The target was the arginine repressor from Planctomycetota, possibly a single domain of it.

Target sequence: MADPTPRREAICELLKDEDIASQEQLLEHLERRGFQTSQPVLSRDLRALNVAKQAGFYRVGDGERVTPLATLKSLLRSERPVSHFVLLRCEPGAASAVARALEAEGIDGLVGTIAGDDTVLVASETHAASQRVRRRVQELL

Starting minibinder sequence: SIDYNGRVIKRVDIEYIDKDGKKQTIIPRIEKKYYGKFTDEDLIDMAKIVAKLEGKDMKPTSIKIIKNN

Modelled complex:
């Protein structure tokens, strides 16, 4: 039986570069790349790659588990606005984990995070986005 | 690069020696579509803010920025 590794690598490349919303669309892209496959085979591939839909499009899970932010709520100390940023204070050593968990929330307009040891500075595209970040953190404090 | 919820994240490590002589690291993580809007100086300036808020002022000559790993 053919090795699935080349087909699965192609899926990862496609999902990185394209907004694909259905298995039918994904099959069409794979056929153009020379892979003869079927929906049952593709379904197994997506499961093996930890692929899920996010905002209507398939995305590959990166294999690194990110602890949900709600699970880390005991590590949150405070939040406050600082100009266009949200300043988060955390338990010592927790800032990197909190920052990754916050990013995994998928908050619209979140630009990025700058994490030290106990402090995360959250950059947002708009004031409205910074308020969405603040509200999410406030729910858990 | 790391992809969270359909976003590609660029990770940058900023290493420095603090005022007490200890090695420290600050980690900017910027969504790819915004990353080109920041110079290295911008990232270092934001890291300085975090370092100061933590009571760990950077020794200026010690700052190293490490990209794309």
């Amino acid at each position: 039986m053919a090795d699935p590794t080349p087909r699965r690598e192609a899926i990862c490349e496609l999902l990185k570069d394209e907004d694909i919303a259905s298995q039918e669309q994904l099959l069409e892209h794979l056929e153009r790349r020379g892979f003869q496959t079927s929906q049952p085979v593709l379904s197994r591939d997506l499961r093996a790659l930890n692929v899920a839909k996010q905002a209507g499009f398939y995305r590959v899970g990166d294999g690194e588990r990110v602890t949900p932010l709600a699970t880390l709520k005991s590590l949150l100390r405070s939040e406050r606005p600082v100009s266009h940023f949200v300043l988060l204070r955390c338990e010592p050593g927790a800032a990197s984990a909190v920052a990754r968990a916050l990013e995994a929330e998928g908050i619209d307009g979140l630009v990025g995070t700058i994490a030290g040891d106990d402090t995360v500075l959250v950059a947002s595209e708009t004031h409205a986005a910074s308020q969405r970040v603040r509200r999410r953190v406030q729910e858990l404090l | 690069s790391i992809d969270y919820n359909g976003r590609v994240i660029k990770r940058v490590d900023i290493e420095y020696i603090d005022k007490d002589g200890k090695k420290q690291t600050i980690i900017p993580r910027i969504e790819k579509k915004y990353y080109g809007k920041f110079t290295d100086e911008d990232l270092i300036d934001m890291a300085k803010i975090v370092a100061k808020l933590e009571g760990k002022d950077m020794k200026p000559t010690s700052i190293k920025i490490i990209k794309n790993n």

All structures and effects on binding described here were computed, and none was measured in a laboratory.

The first variant, I27→V in strand 3 of the binder, ranked worse than the starting design, which remained the baseline. Both residues made the same backbone hydrogen bond with target A115. Binder V50 lost its packing against target L121, but nothing at the mutated site explained the result.

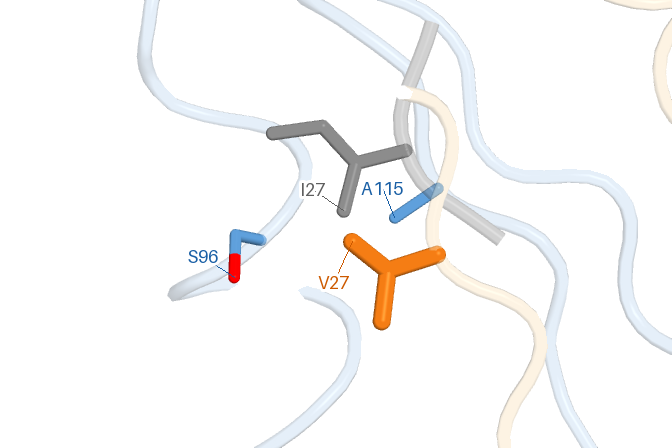
I27→V near target S96 and A115, with the old side chain gray, the new one orange and target residues blue. Throughout, dashed lines are the polar contacts of just the one model drawn; the text counts only contacts that most of the models share.

With G6→D and E54→F, predicted binding was far weaker. Binder G6, in a loop, had only grazed the target, whereas E54 in helix 2 had hydrogen-bonded to the backbone of target D117, D118 and T119. Phenylalanine cannot accept those bonds, which may be why the variant could not be placed reliably.

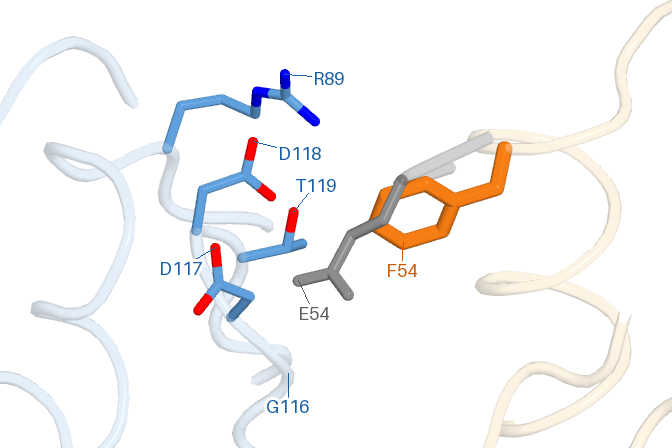
E54→F beside target R89 and G116 to T119.

A47→L and V50→T, both in helix 2, underperformed badly in silico, and no dependable binding mode emerged. Binder V50 had rested on target I114, T119 and L121, with A47 at the edge of I114. A hydroxyl in this largely nonpolar patch, crowding by leucine, or both could have been responsible.

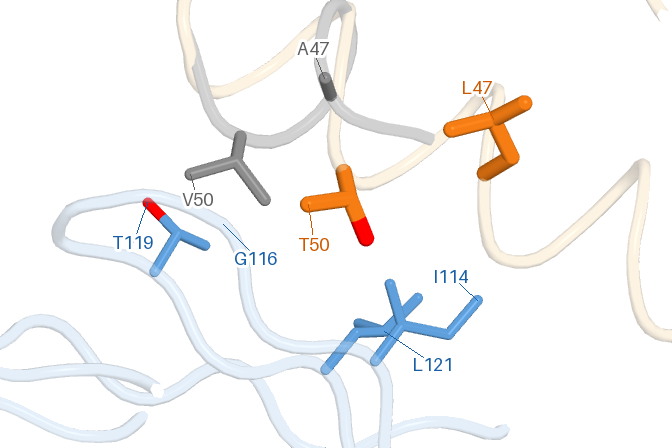
V50→T and A47→L with target I114, G116, T119 and L121.

The combination R7→F, I30→N and Y34→F was computed to be highly unfavorable, leaving the binder's position uncertain. Binder R7 and I30 had made only marginal contact, while Y34 had lain against target V111 and hydrogen-bonded to E125. Losing the tyrosine hydroxyl may have mattered, though its effect was not isolated.

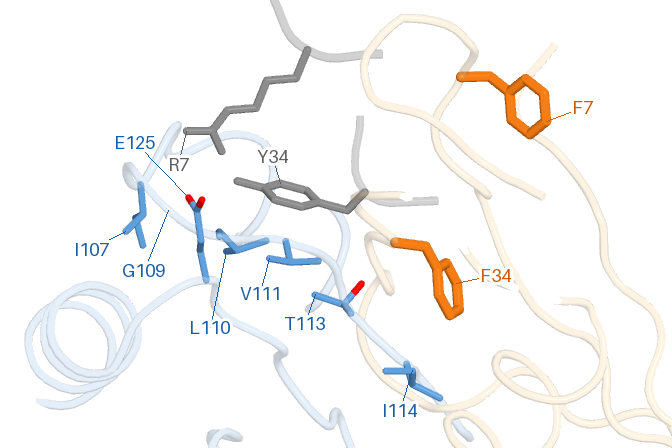
Y34→F and R7→F laid onto the baseline pose, near target L110, V111 and E125.

A variant carrying P28→Y and Y34→T ranked worse. The new tyrosine reached target G116 as well as I114, but the short threonine scarcely met V111 and lost the bond to E125. The binder shifted, and its R29 replaced I27 as the backbone partner of target A115, suggesting a less suitable strand register.

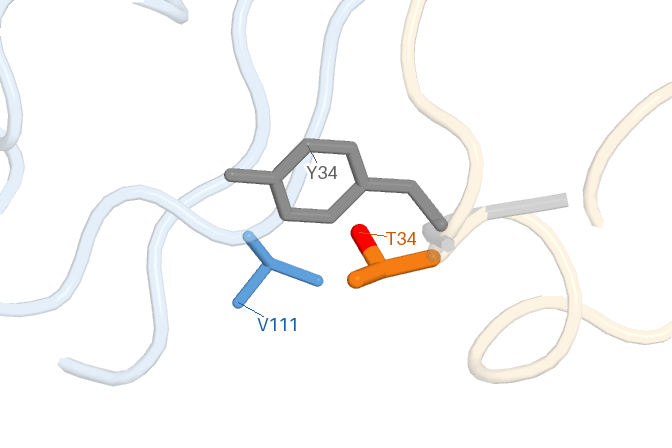
Y34→T beside target V111, with the old binder laid onto the new pose.

Together, G6→S and R7→W were predicted to diminish binding sharply. The original residues had merely brushed target R59, G106 and L110, and the variant gave no trustworthy complex, so the contacts offered no explanation.

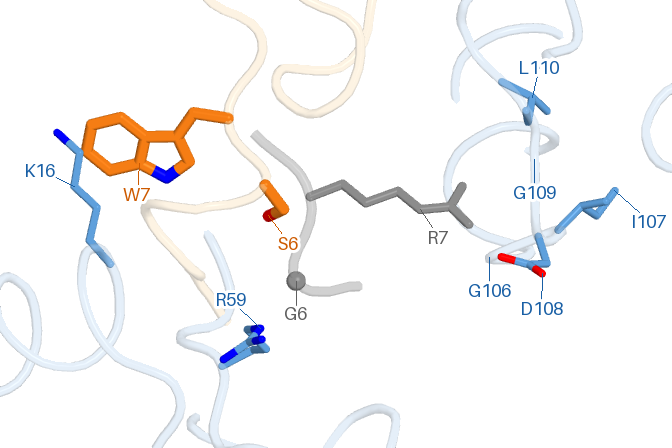
R7→W and G6→S laid onto the baseline pose, near target R59 and G106 to L110.

K37→N with I49→M ranked far better and became the baseline. Binder position 37 had no lasting target contact before or after. In helix 2, I49 had hardly reached target L121, while M49 packed against both L121 and F85. The longer, flexible side chain probably filled this hydrophobic patch better, although neither mutation was tested alone.

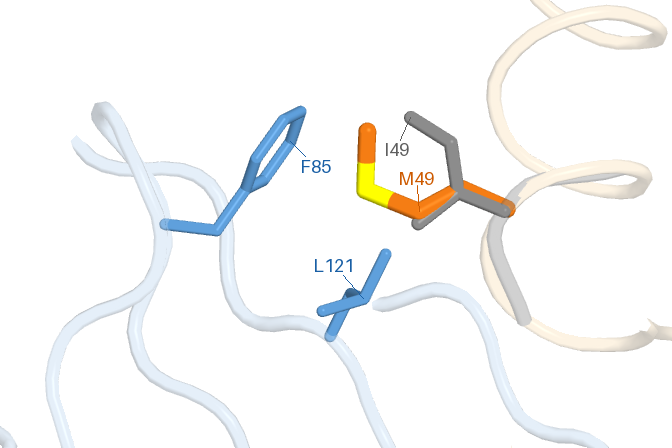
I49→M with target F85 and L121, the old binder laid onto the new pose.

Predicted binding was much weaker after Y4→E and E54→D, and no reliable pose was found. In the baseline, binder Y4 lay against target Q54 and G61, and binder E54 held the backbone of target D117 to T119. Aspartate kept the charge but may have been too short for those bonds; the added acid at position 4 could also have contributed.

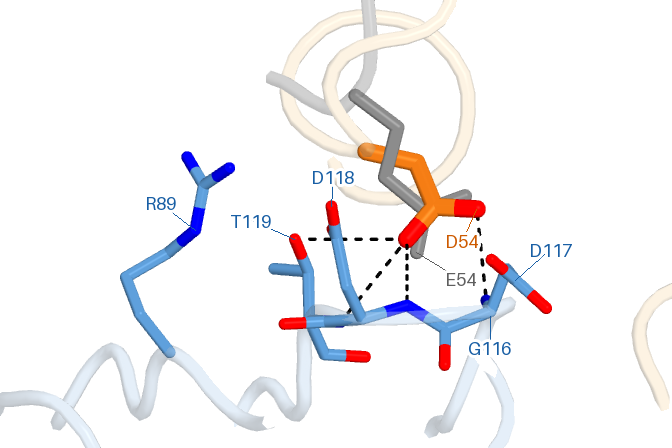
E54→D beside target R89 and G116 to T119.

The pair I2→K and I26→M underperformed in silico. Binder position 2 lost its faint contacts, while M26 settled against target I114, which I26 had only skimmed. The binder also moved, breaking the backbone bond between its I27 and target A115, a loss that perhaps outweighed the added packing.

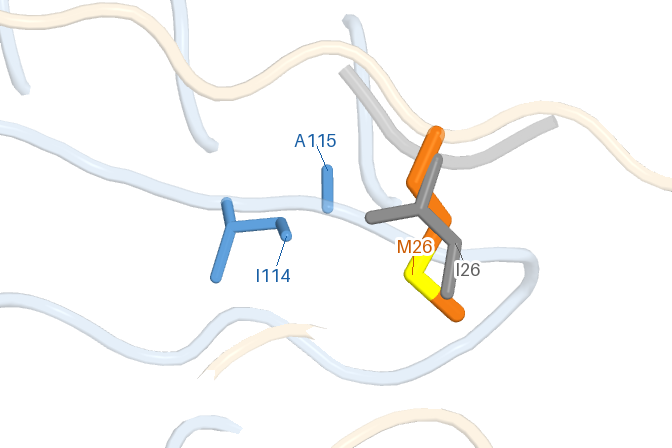
I26→M near target I114 and A115, with the old binder laid onto the new pose.

Y4→Q plus V50→M was computed to be strongly unfavorable. Binder residue 4 left target Q54 and G61 to bond with the backbone of A104, and binder M50 kept the partners of valine. The pose shifted, however, separating binder F38 from target V111 and binder M46 from target F85. Either the new bond or the bulkier methionine might have displaced the binder.

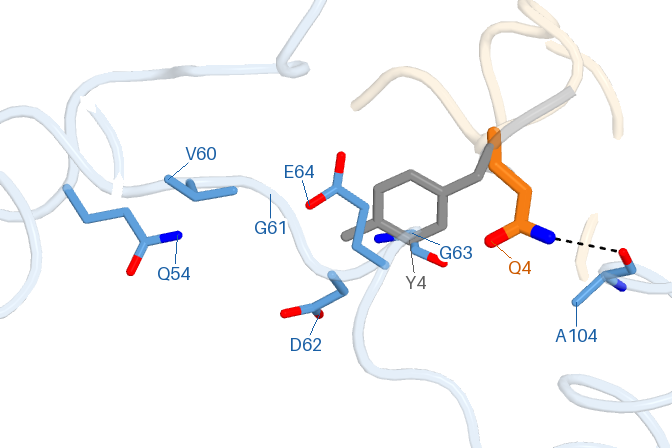
Y4→Q among target Q54, V60 to E64 and A104.

On its own, P28→A in strand 3 was predicted to boost binding, and it was carried forward. Alanine made less contact with target I114 than proline had, but salt bridges appeared from binder R7 to target E103 and from binder K56 to target D117. Removing the rigid ring plausibly let the strand settle more comfortably.

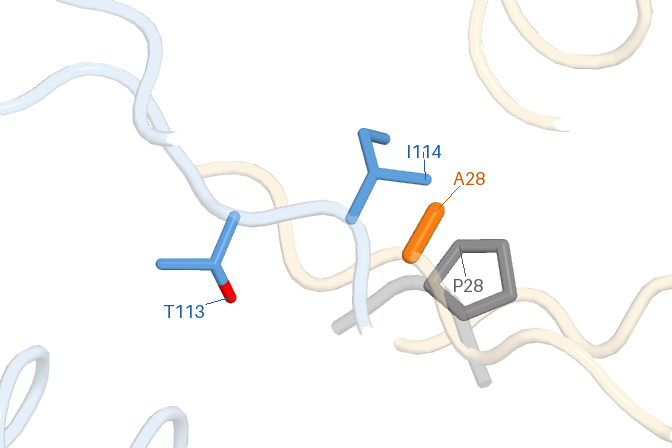
P28→A next to target T113 and I114.

The variant with I26→K, R29→L and F38→Y ranked far worse. Binder K26 leaned on target G116, and Y38 retained the contact with target V111. Leucine at 29 kept the backbone bond to target T113 and removed a like charge near R100, but lost a hydrogen bond to S96. That loss, along with the broken bridge from binder K56 to target D117, may have cost more than the charge relief gained.

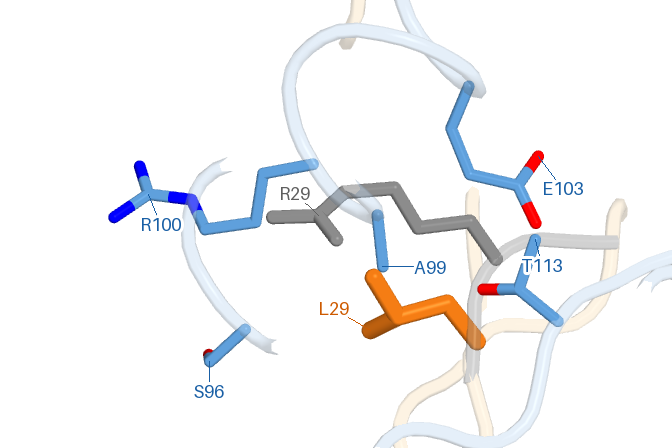
R29→L with target S96, R100, E103 and T113.

D3→Y combined with I27→V outperformed the baseline in silico and replaced it. Binder Y3 made no persistent contact, and V27 kept the backbone bond to target A115. Target E103 traded its salt bridge with binder R7 for one with R29 and gained packing from binder I9. Since I27→V alone had ranked worse, the benefit presumably came from D3→Y or depended on the changed background.

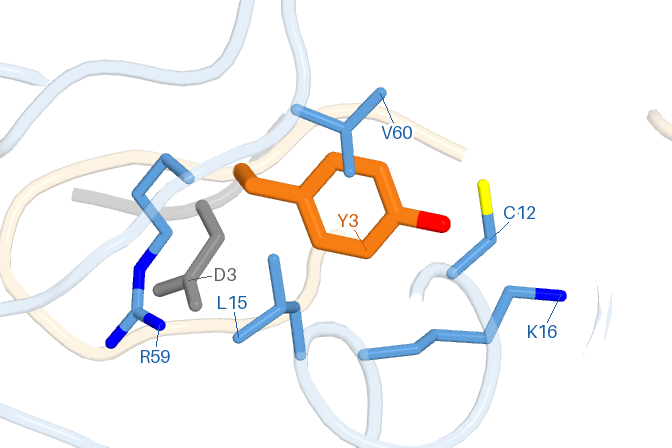
D3→Y near target C12, K16, R59 and V60, with the old binder laid onto the new pose.

Introducing I2→K, I9→N and K56→Y made predicted binding far weaker. Each site gave something up: binder I2 its packing with target D62 and E64, binder I9 most of its contact with target E103, and binder K56 its bridge to target D117. The pose changed too, and binder R11 and R29 lost their salt bridges to target E64.

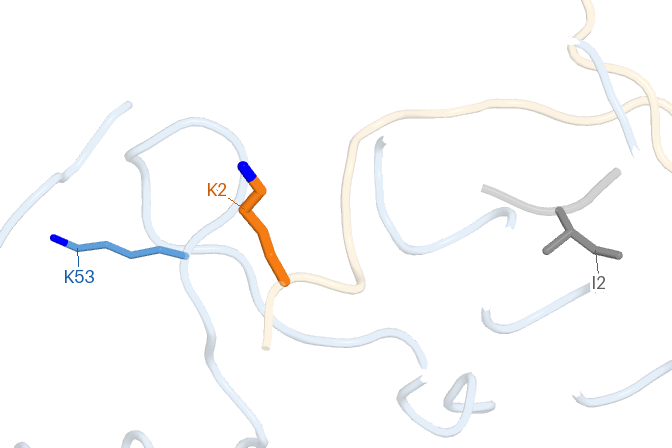
I2→K near target K53, with the old binder laid onto the new pose.

E54→L and K56→F were predicted to diminish binding greatly. Leucine touched only target T119, without glutamate's hydrogen bonds to the backbone of D117 to T119, and phenylalanine could not replace lysine's bridge to target D117. The binder shifted, consistent with this target loop needing polar partners.

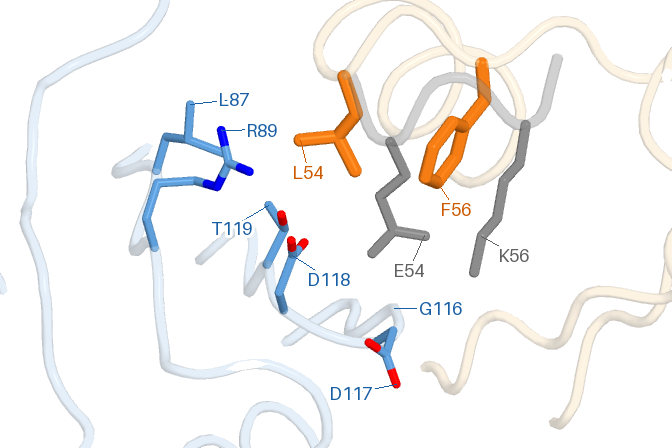
E54→L and K56→F with target L87, R89 and G116 to T119.

In strand 2, R7→Y with R11→K was computed to be unfavorable. Binder R7 had been peripheral, but R11 had formed a salt bridge with target E64, and neither replacement held a stable contact in the altered pose. Lysine may have lacked arginine's reach.

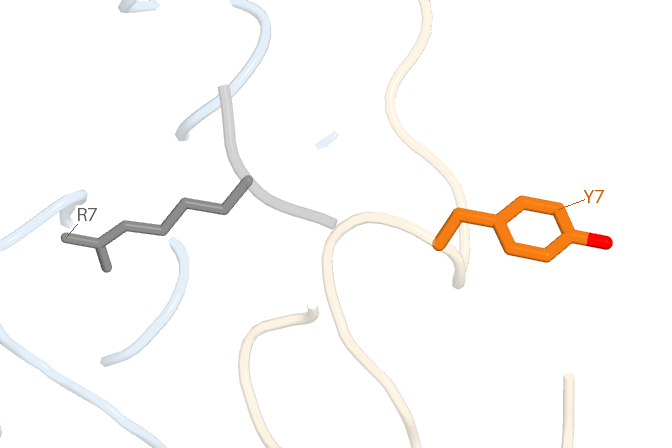
R7→Y with the old binder laid onto the new pose and no target residue close enough to draw.

G6→W, V8→Y and I9→Y left predicted binding essentially unchanged, so the baseline stayed. Binder positions 6 and 8 still made little or no contact, and Y9 met target E103 as isoleucine had. The pose moved, trading some contacts for others, and the added rings seemed merely tolerated.

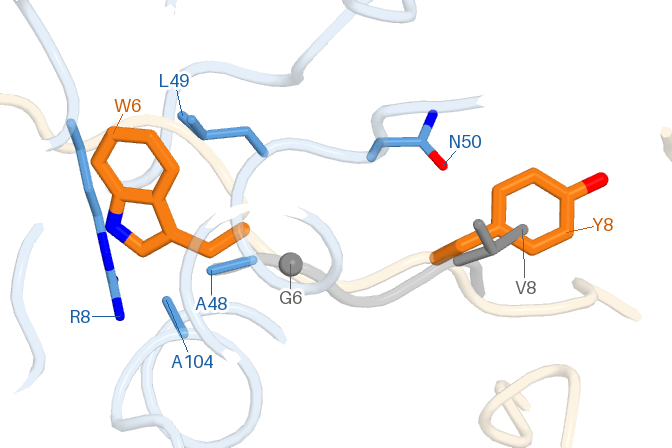
G6→W and V8→Y near target R8, L49, N50 and A104, with the old binder laid onto the new pose.

The variant Y4→V, F38→Y and L53→A ranked better and was kept. Binder V4 still sat against target E103 and A104, and binder Y38 against target V111. Alanine at 53 gave up target L87 but preserved its backbone bond to target R89. Elsewhere, binder Y3 paired with the backbone of target G63, binder K32 bridged to target E9, and binder M46 reached target L121. These gains apparently outweighed losses such as the bridge from binder R11 to target E64, though no single mutation could be credited.

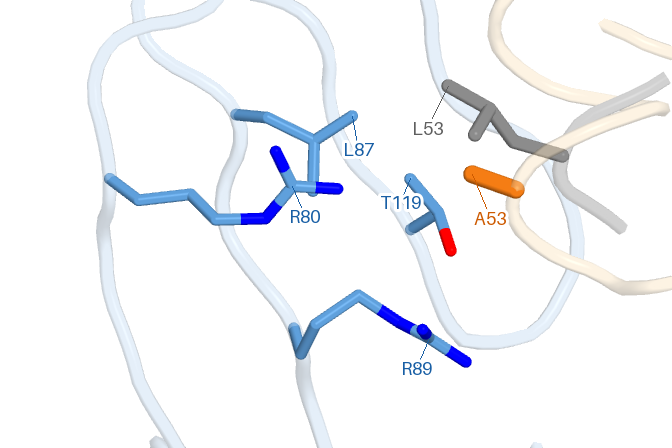
L53→A with target R80, L87, R89 and T119.

That variant was the best overall, ranking far better than the start and giving a confidently predicted interface. It carried D3→Y, Y4→V, I27→V, P28→A, K37→N, F38→Y, I49→M and L53→A.

Final sequence: SIYVNGRVIKRVDIEYIDKDGKKQTIVARIEKKYYGNYTDEDLIDMAKMVAKAEGKDMKPTSIKIIKNN

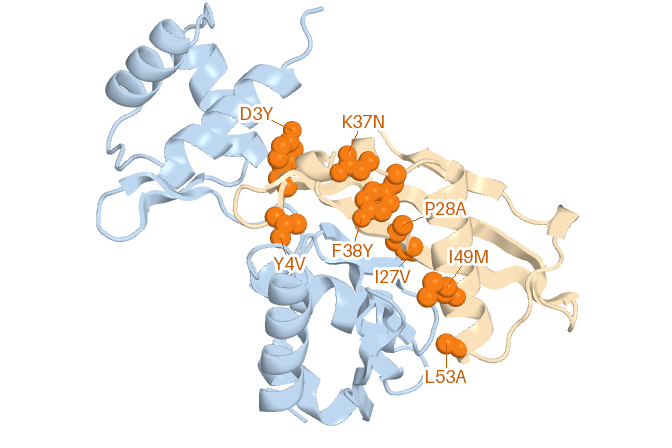
The final complex, with the target pale blue, the binder pale orange and side chains that differ from the start as orange spheres.

The predictions favored a binder whose strand 3 paired, through the backbone of positions 27, 29 and 31, with target A115, T113 and V111, and they preferred alanine to proline at binder position 28. They also favored nonpolar side chains from helix 2 over target F85, I114 and L121: methionine at binder 46 and 49, and a compact valine at 50. Aromatic residues at binder 34 and 38 covered target V111, with the tyrosine at 34 also bonding to target E125.

Around this core, the favored design used glutamate at binder 54 to hold the backbone of target D117 to T119, despite the nearby charge of D118. Binder R29 and K32 faced the acidic target residues E64, E103 and E9, while nonpolar residues at binder 2, 4 and 9 added packing. The predictions argued against shortening binder E54 or making it hydrophobic, and against threonine or methionine at 50, removing Y34 or R29, lysine at 2, and glutamate or glutamine at 4. Each of those mutations was tried only alongside others, so these cautions remained inferences.